# Side-chain choices in a minibinder for a YHS domain protein

The target was a YHS domain protein from Bacteroidota, and the sequence used may represent one domain of it. Its binding site combined loops bearing aromatic and small nonpolar side chains with helices that presented a tyrosine, an asparagine and a cluster of charges.

Target sequence: MRKLIFKLMLLYASFLQAQTNQKNGVAIEGHDPVAYFTMNKAVRGSKQLQAKFEDATYYFATIDNKRLFEENPRKYIPQYGGYCAYGMSNGYKAPIEPEAFTIVDGKLYLNYNLEVRKEWQKERDERIKRADANWNKMHKK

Starting binder, 63 residues: NPKLERMELYLNYLRIKFDITSDKMKQKGASKEAVEAFRSFMSKKVENAEKAVEEEKKKLAAQ

The predicted pose of the binder on its target:
């Protein structure tokens, strides 16, 4: 009973946080979401090259990356709103470090830091399944 | 609000630290009893931090 109520409180509290992980309205601490795919690297974007999608603003390192994003934002945005994939597998929203990333089957996953990414990778497929389920519960509707 | 933000960052840290440490203990072969004792201890710390955050939110809402 107490453990179930505690888990329900954690899910509810995470639901009250913004859909997109952001600081001052900016996703991924101002890092270019397209560059993860094109350069396999965390690259800081420019405030002068930005686009809004859903509830957050994204910065880009190049005009070409901004254009690619605007043509298909869902191709480049991180999974779970840009919250930590490890935390989401455990049922809560947590912050990330932009350099703690992994691309799996064309999808961008972020982690709290590199240590957490290392642990996340050990049970990656199972953690993705759990995080997908948890994310759907928080944002179904 | 800087105070609430600090408290929320601490809570996020505790949740991540708890889960990571528990995973590492299991990987290193710690006994079930040791893992459960650690989880019980860390669950209380997380619960206390959650209560502190909730109390601070109530204070701010009453202003």
């Amino acid at each position: 009973m107490r453990k179930l109520i505690f888990k329900l409180m954690l899910l509810y509290a995470s639901f009250l946080q913004a859909q997109t992980n952001q600081k001052n309205g900016v996703a991924i601490e101002g890092h270019d979401p397209v560059a993860y795919f094109t350069m396999n690297k965390a690259v800081r974007g420019s405030k002068q090259l930005q686009a809004k999608f859903e509830d957050a603003t994204y910065y880009f390192a190049t005009i070409d990356n901004k254009r690619l994003f605007e043509e298909n934002p869902r191709k480049y945005i991180p999974q779970y709103g840009g919250y930590c994939a490890y935390g989401m597998s455990n049922g809560y929203k947590a912050p990330i470090e932009p350099e703690a990333f992994t691309i799996v089957d064309g999808k961008l996953y972020l982690n709290y830091n590199l240590e957490v990414r290392k642990e996340w990778q050990k049970e990656r497929d199972e953690r993705i399944k759990r995080a997908d389920a948890n994310w759907n519960k928080m944002h179904k509707k | 609000n800087p105070k609430l933000e600090r408290m929320e960052l601490y809570l996020n840290y505790l949740r991540i630290k708890f889960d990571i440490t528990s995973d590492k203990m299991k990987q290193k072969g710690a006994s079930k009893e040791a893992v459960e004792a650690f989880r019980s201890f860390m669950s209380k710390k997380v619960e206390n931090a959650e209560k502190a955050v909730e109390e601070e939110k109530k204070k701010l809402a009453a202003q």

Every statement about binding here was inferred from predicted structures, and neither structures nor outcomes were measured.

The binder met the target along its first helix. Binder residues Asn12, Arg15 and Ile16 lay against the target's loops, around Tyr92, Ala94, Pro95 and Tyr112. A turn further on, the binder's Asp19 and Ile20 met target Tyr86. Beyond them, binder Asp23, Lys24 and Gln27 faced the target's charged cluster of Glu115, Glu119, Lys122 and Arg127.

## The central tyrosines and the charged cluster

Round 1 combined I20Y and D23E, and scored far below the starting design. Binder Ile20 had nestled among target Tyr86, Val116 and Glu119, while binder Asp23 had formed a hydrogen bond with Tyr86 and a salt bridge with Arg127 on the target. The variant could not be placed reliably. A bulky ring may have crowded the site, or the longer acid may have overshot its partners.

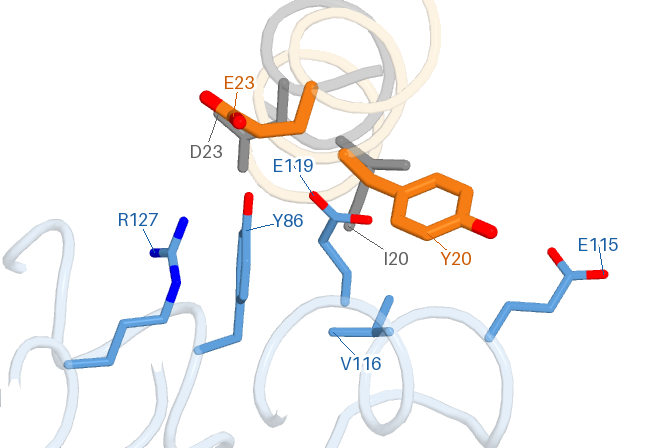
I20Y and D23E beside target Tyr86, Val116, Glu119 and Arg127, with old side chains gray, new ones orange and target residues blue. The close-ups each come from a single predicted structure, whose polar contacts are dashed; the discussion ignores those that don't recur across predictions.

In round 2, R15E with E50N was far inferior by the score. Binder Arg15 had rested on target Tyr92 and shared a backbone hydrogen bond with it, whereas Glu50, on the binder's second helix, had no lasting partner. No dependable binding mode emerged. The likelier cause was R15E, which shortened the side chain covering the ring and reversed its charge.

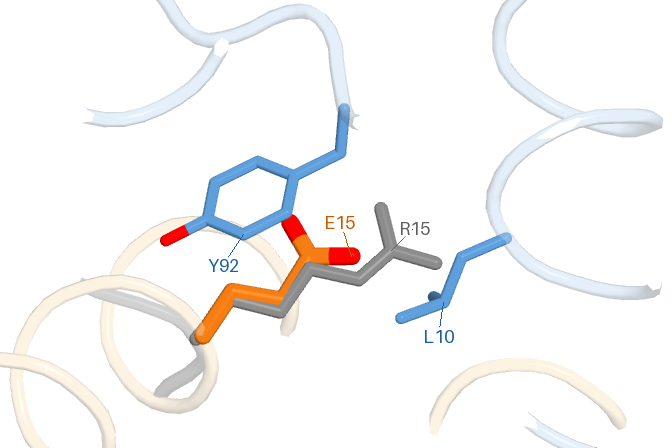
R15E with target Leu10 and Tyr92.

Q27M and E47R, in round 3, were expected to reduce affinity. Binder Gln27 had hydrogen-bonded to both Glu119 and Lys122 of the target, as an amide can by donating and accepting at once. Methionine merely leaned against that lysine. Binder position 47 stayed out of the interface, so the lost hydrogen bonds offered the simplest explanation.

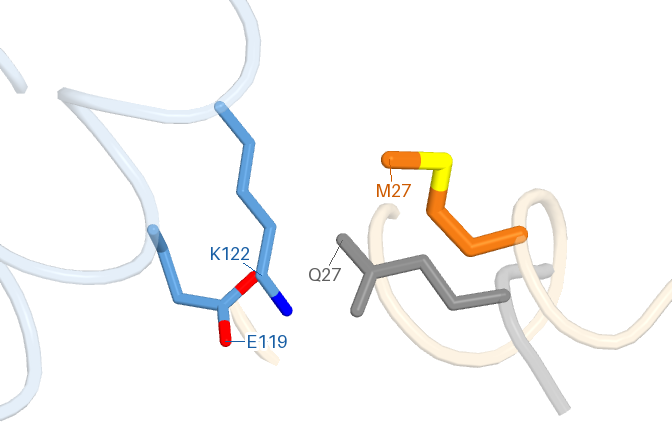
Q27M next to target Glu119 and Lys122.

Round 4 paired I20V with Q27D and scored about level with the start, which remained the best design so far. The binder's smaller Val20 kept its contacts with target Tyr86 and Glu119 but no longer reached Val116. Binder Asp27 gained a salt bridge to target Lys122, although both it and binder Asp23 now sat near the negative charge of target Glu119. Gains and costs may have cancelled.

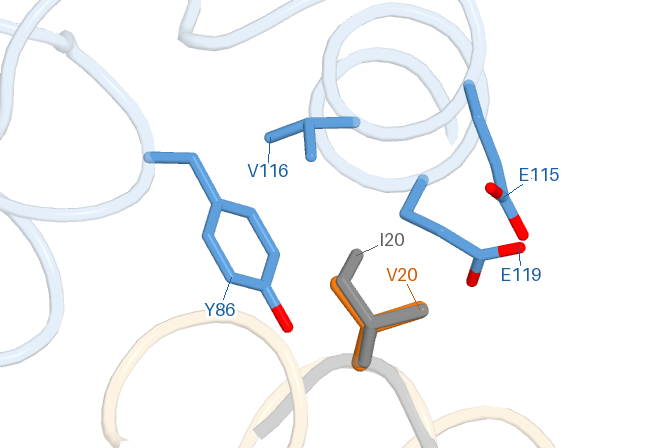
I20V among target Tyr86, Glu115, Val116 and Glu119.

## The loop surface around target Tyr92

With I16W and I20V, round 5 scored far below the start. Binder Ile16 had fitted against target Tyr92, Ala94 and Tyr112, one helical turn from binder Ile20, and the new complex was too uncertain to interpret. Because I20V had been tolerated in round 4, suspicion fell mainly on tryptophan, which was probably too large for this space.

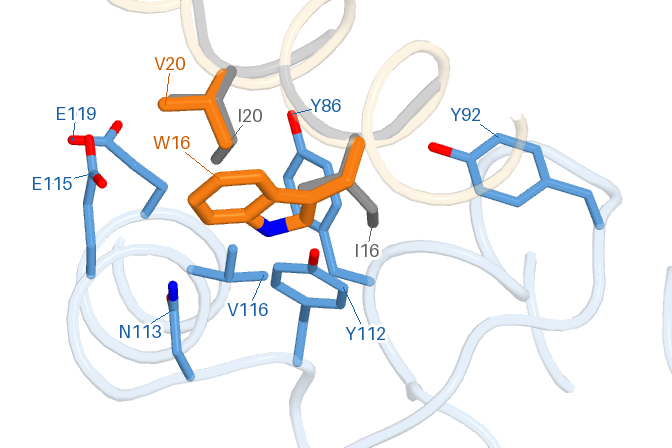
I16W and I20V laid onto the earlier design's pose, near target Tyr86, Tyr92, Tyr112 and Val116.

Round 6 introduced R15V and K24Y, a pair expected to reduce affinity greatly. Binder Arg15 had covered target Tyr92, and binder Lys24 had paired with target Glu115 while touching Glu119. The prediction gave no trustworthy arrangement. Valine lacks arginine's reach and tyrosine lacks lysine's charge, so either could have been responsible.

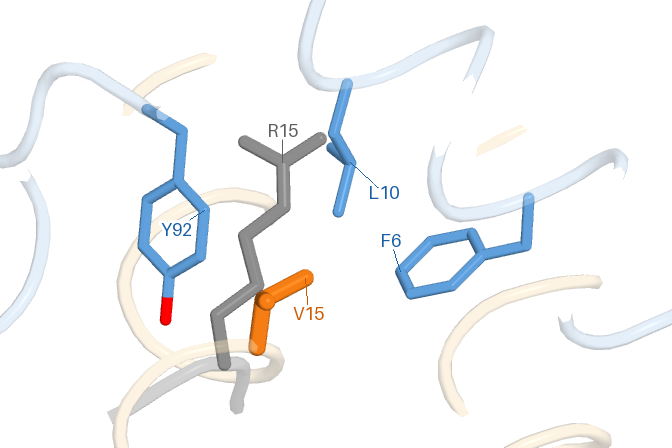
R15V with target Phe6, Leu10 and Tyr92.

The round 7 variant, I16F with Q27N, was inferior to the start by the score. Binder Phe16 kept isoleucine's partners and added target Cys84, Tyr86 and Val116, and binder Asn12 reached target Tyr112. However, binder Ile20 lost target Val116, binder Lys24 lost both glutamates, and the binder's shorter Asn27 gave up glutamine's hydrogen bonds, only grazing target Glu123. Extra packing in one place apparently failed to repay the losses further along the helix.

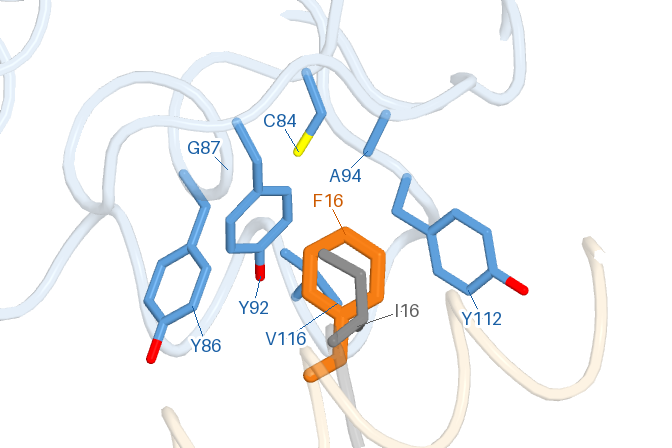
I16F among target Cys84, Tyr86, Tyr92, Ala94, Tyr112 and Val116.

## The salt bridges to target Glu115 and Arg127

D23P and K24V came in round 8 and scored far below the start. They removed the binder charges that had paired with target Arg127 and Glu115, and the binder's position became uncertain. Proline also lacks the backbone amide hydrogen that a helix uses, so distortion may have compounded the loss.

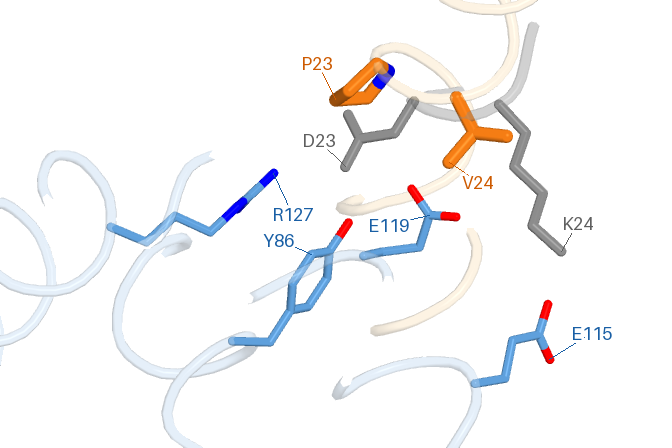
D23P and K24V laid onto the earlier design's pose, with target Tyr86, Glu115, Glu119 and Arg127.

Round 9 tried D23H and K24R at the same positions, and the result was far inferior by the score. No reliable complex was predicted. Arginine preserved the positive charge that had faced target Glu115, but histidine could not offer a carboxylate to target Arg127 and Tyr86. That pointed toward D23H without clearing its partner.

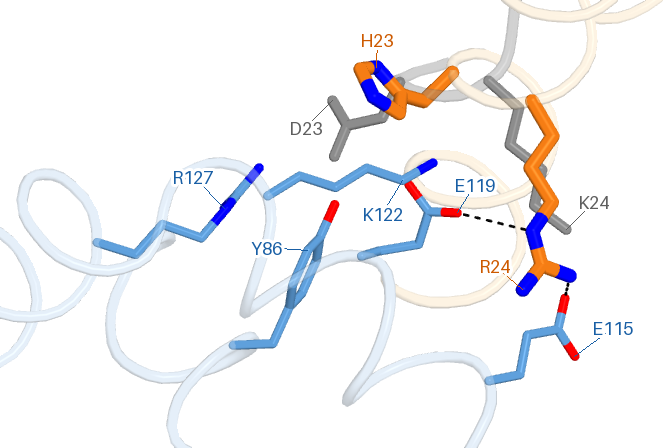
D23H and K24R beside target Tyr86, Glu115, Glu119, Lys122 and Arg127.

## Both ends of the contact helix, and the second helix

In round 10, N12H plus R15W was expected to reduce affinity sharply. Binder Asn12 had touched target Pro95, close to where binder Arg15 met target Tyr92. With no credible placement for the variant, one could only infer that these loops accommodated one or both of the new rings poorly.

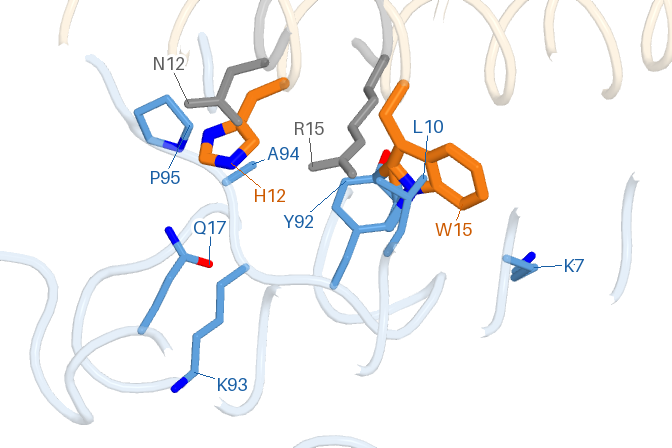
N12H and R15W near target Tyr92, Lys93, Ala94 and Pro95.

Round 11, I16W with E50N, scored far below the start. As in round 5, tryptophan replaced the isoleucine lying against target Tyr92, Ala94 and Tyr112, and the binding mode was unresolved. Seeing this with a different partner mutation, away from the interface, strengthened the case for a size limit at binder position 16.

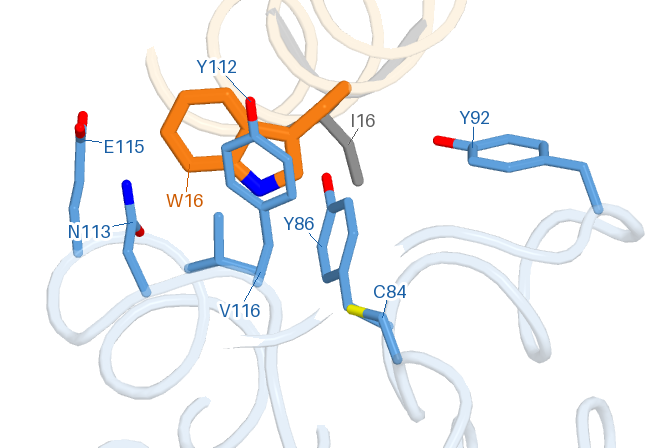
I16W laid onto the earlier design's pose, among target Cys84, Tyr86, Tyr92, Tyr112 and Val116.

For round 12, D23W and E50W gave a design far inferior by the score. Of the two binder acids replaced, only Asp23 had held the target, through Tyr86 and Arg127. The variant found no convincing position, plausibly because a large neutral ring could not stand in for a compact charged group.

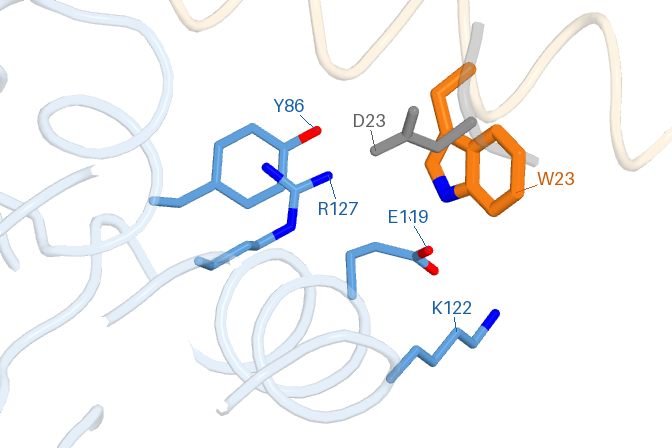
D23W with target Tyr86, Glu119, Lys122 and Arg127.

Q27K with E50I scored below the start in round 13. Binder Lys27 formed a salt bridge with target Glu119 but approached the positive target Lys122. Binder Lys24 slipped off target Glu119, and binder Asp23 neared another acid, target Glu123. Elsewhere, the binder's Ile50, Ser43 and Glu36 picked up the target's Met9, Phe6 and Lys3, respectively. Repulsion in the charged cluster may have outweighed these additions.

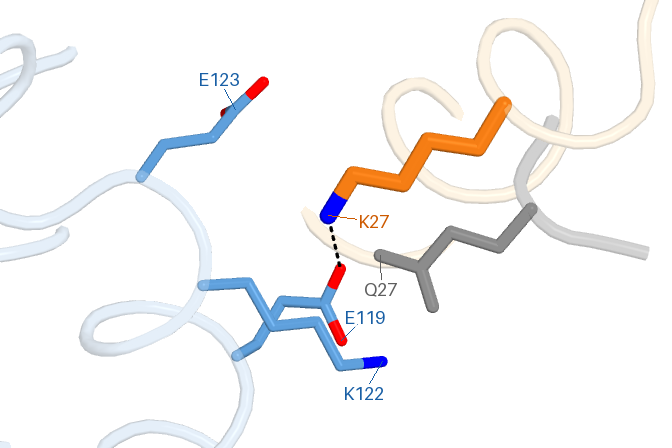
Q27K facing target Glu119, Lys122 and Glu123.

Round 14 brought R15Y and K24N, which were expected to reduce affinity by a wide margin. The original side chains had engaged target Tyr92 and Glu115, respectively, and their replacements could not be located with confidence. As in round 6, two long, positive side chains were removed together, so their contributions could not be separated.

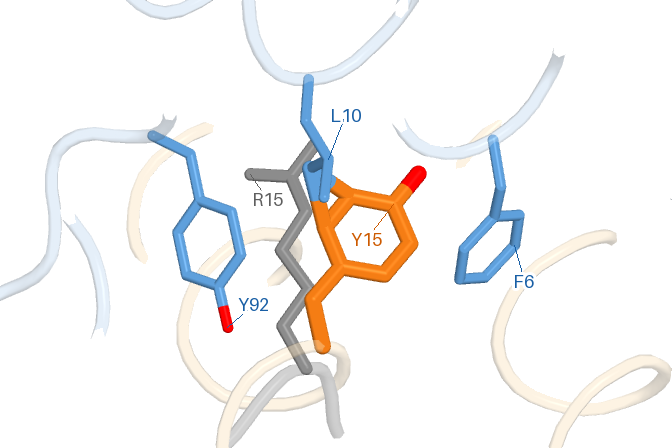
R15Y alongside target Phe6, Leu10 and Tyr92.

## The edge at target Ala94 and Pro95

Round 15 combined N12A and V46I, and scored far above the start. Binder Ala12 sat against target Ala94, where asparagine had touched target Pro95, and binder position 46 made no persistent target contact before or after. Alanine favors helices and may have suited this nonpolar edge better than a polar amide, while isoleucine may have improved the binder's own packing. The contacts alone did not explain so large a gain. Both mutations were carried forward in the new best design so far.

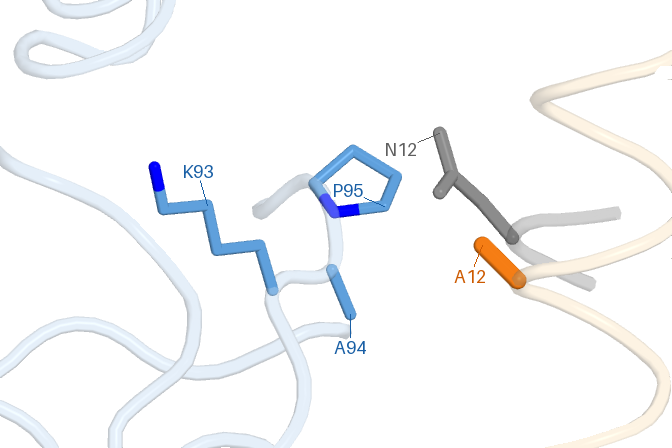
N12A beside target Lys93, Ala94 and Pro95.

Added to that design in round 16, L9R and K24L were far inferior by the score. Binder Leu9 had only brushed target Pro95, whereas arginine lay against both Pro95 and Tyr112 of the target. Binder Leu24 lost lysine's hold on target Glu115 and Glu119. The center shifted too: binder Ile16 traded target Ala94 for Val116, and binder Asp19 lost its backbone hydrogen bond with target Tyr86 and its packing against Tyr92. The new contacts seemingly could not offset the lost ones.

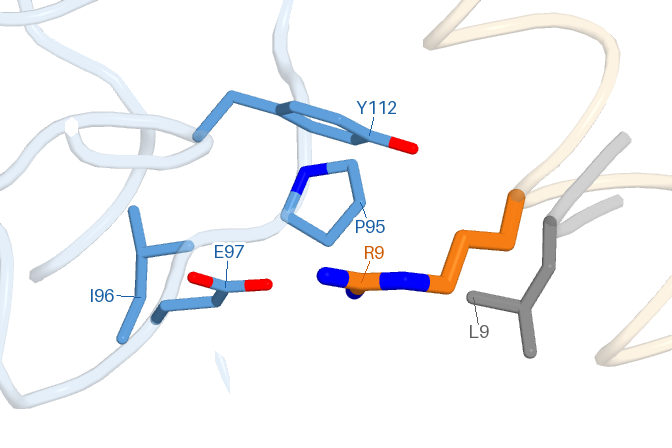
L9R near target Pro95, Ile96, Glu97 and Tyr112.

## The middle of the interface around target Tyr86

In round 17, D19H with E54D scored below the best design so far. Binder His19 still lay against target Tyr86, Asn90 and Tyr92, but lacked aspartate's hydrogen bonds to the latter two. Binder position 54 had no regular target partner in either form, which suggested that those hydrogen bonds mattered beyond simply filling the space.

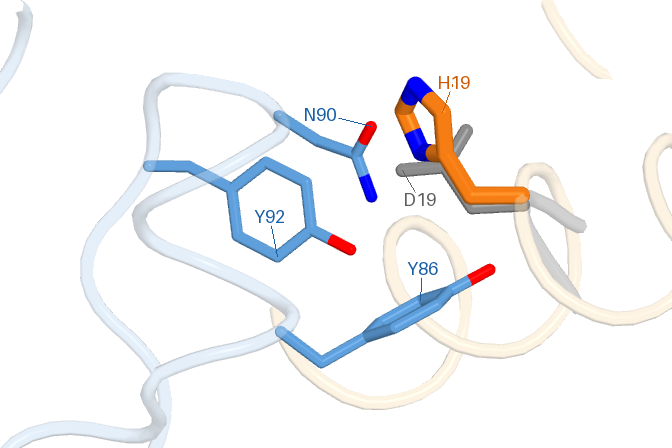
D19H among target Tyr86, Asn90 and Tyr92.

I16T and Q27K, in round 18, were expected to reduce affinity greatly relative to the round 15 design. The prediction left the binder's placement in doubt. Threonine is smaller and more polar than isoleucine, probably a poor match for target Tyr86, Tyr92, Ala94 and Tyr112. Lysine may have added the repulsion from target Lys122 suggested by round 13.

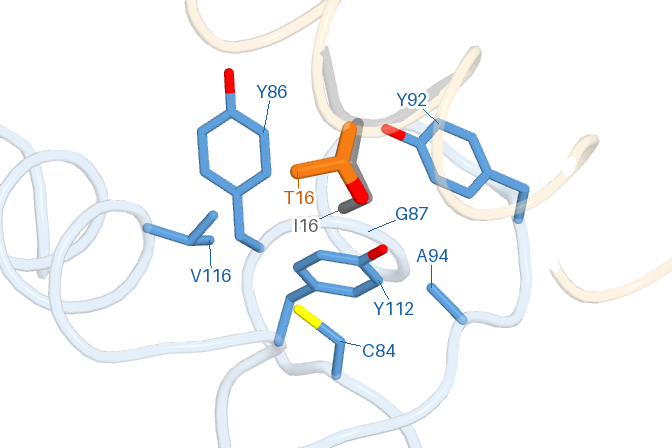
I16T laid onto the earlier design's pose, with target Tyr86, Tyr92, Ala94 and Tyr112.

Round 19 paired F18R with I20L and was superior by the score, so both mutations were kept. Binder Leu20 retained the backbone hydrogen bond with target Tyr86, but its packing moved from that ring to target Glu115, while Val116 and Glu119 stayed in contact. Binder Arg18 just skimmed target Tyr92, where phenylalanine had made no stable contact. Target Glu119 now touched binder Asp23, despite their like charges, instead of binder Lys24. Leucine's shape may have fitted better, or arginine may have suited an exposed position, but neither was tested alone.

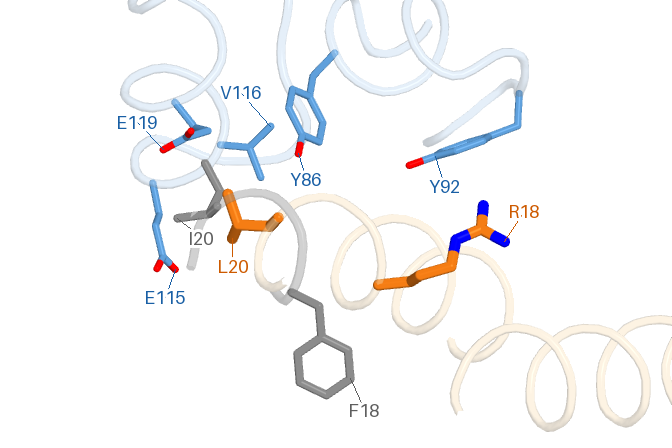
I20L and F18R with target Tyr86, Tyr92, Glu115, Val116 and Glu119.

## The interface as a whole

The best design overall came from round 19. It carried N12A, F18R, I20L and V46I, and scored far above the start. In its confidently predicted interface, binder Ala12 rested on target Pro95, and binder Glu5 formed a salt bridge with target Lys23.

Final binder: NPKLERMELYLAYLRIKRDLTSDKMKQKGASKEAVEAFRSFMSKKIENAEKAVEEEKKKLAAQ

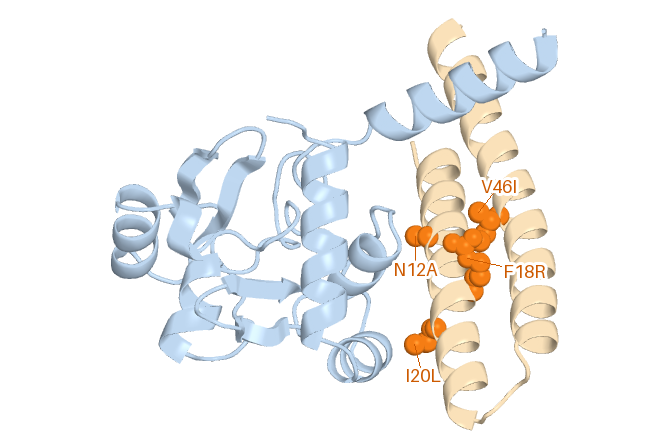
The whole final complex, with the target pale blue, the binder pale orange and side chains that differ from the start as orange spheres.

The predictions favored a helix with medium-sized aliphatic side chains at its center: Ile16 against the target's loop tyrosines, and Leu20 against target Val116. At the target's Pro95 edge, they favored a small Ala12 in the binder. Because mutations came in pairs, binder Ala12 shared its credit with Ile46, and Leu20 with Arg18.

Around that center, the preferred binder kept a long Arg15 over target Tyr92 and a hydrogen-bonding Asp19 for target Asn90 and Tyr92. It also kept a short, acidic Asp23 for target Tyr86 and Arg127, a positive Lys24 for target Glu115, and a neutral Gln27 between target Glu119 and Lys122.

The predictions disfavored designs with aromatic rings at binder positions 16 or 20, a small polar residue at 16, or any tested replacement at 15, 19, 23 or 24. Above all, they favored preserving the matched polar contacts over adding packing at their expense.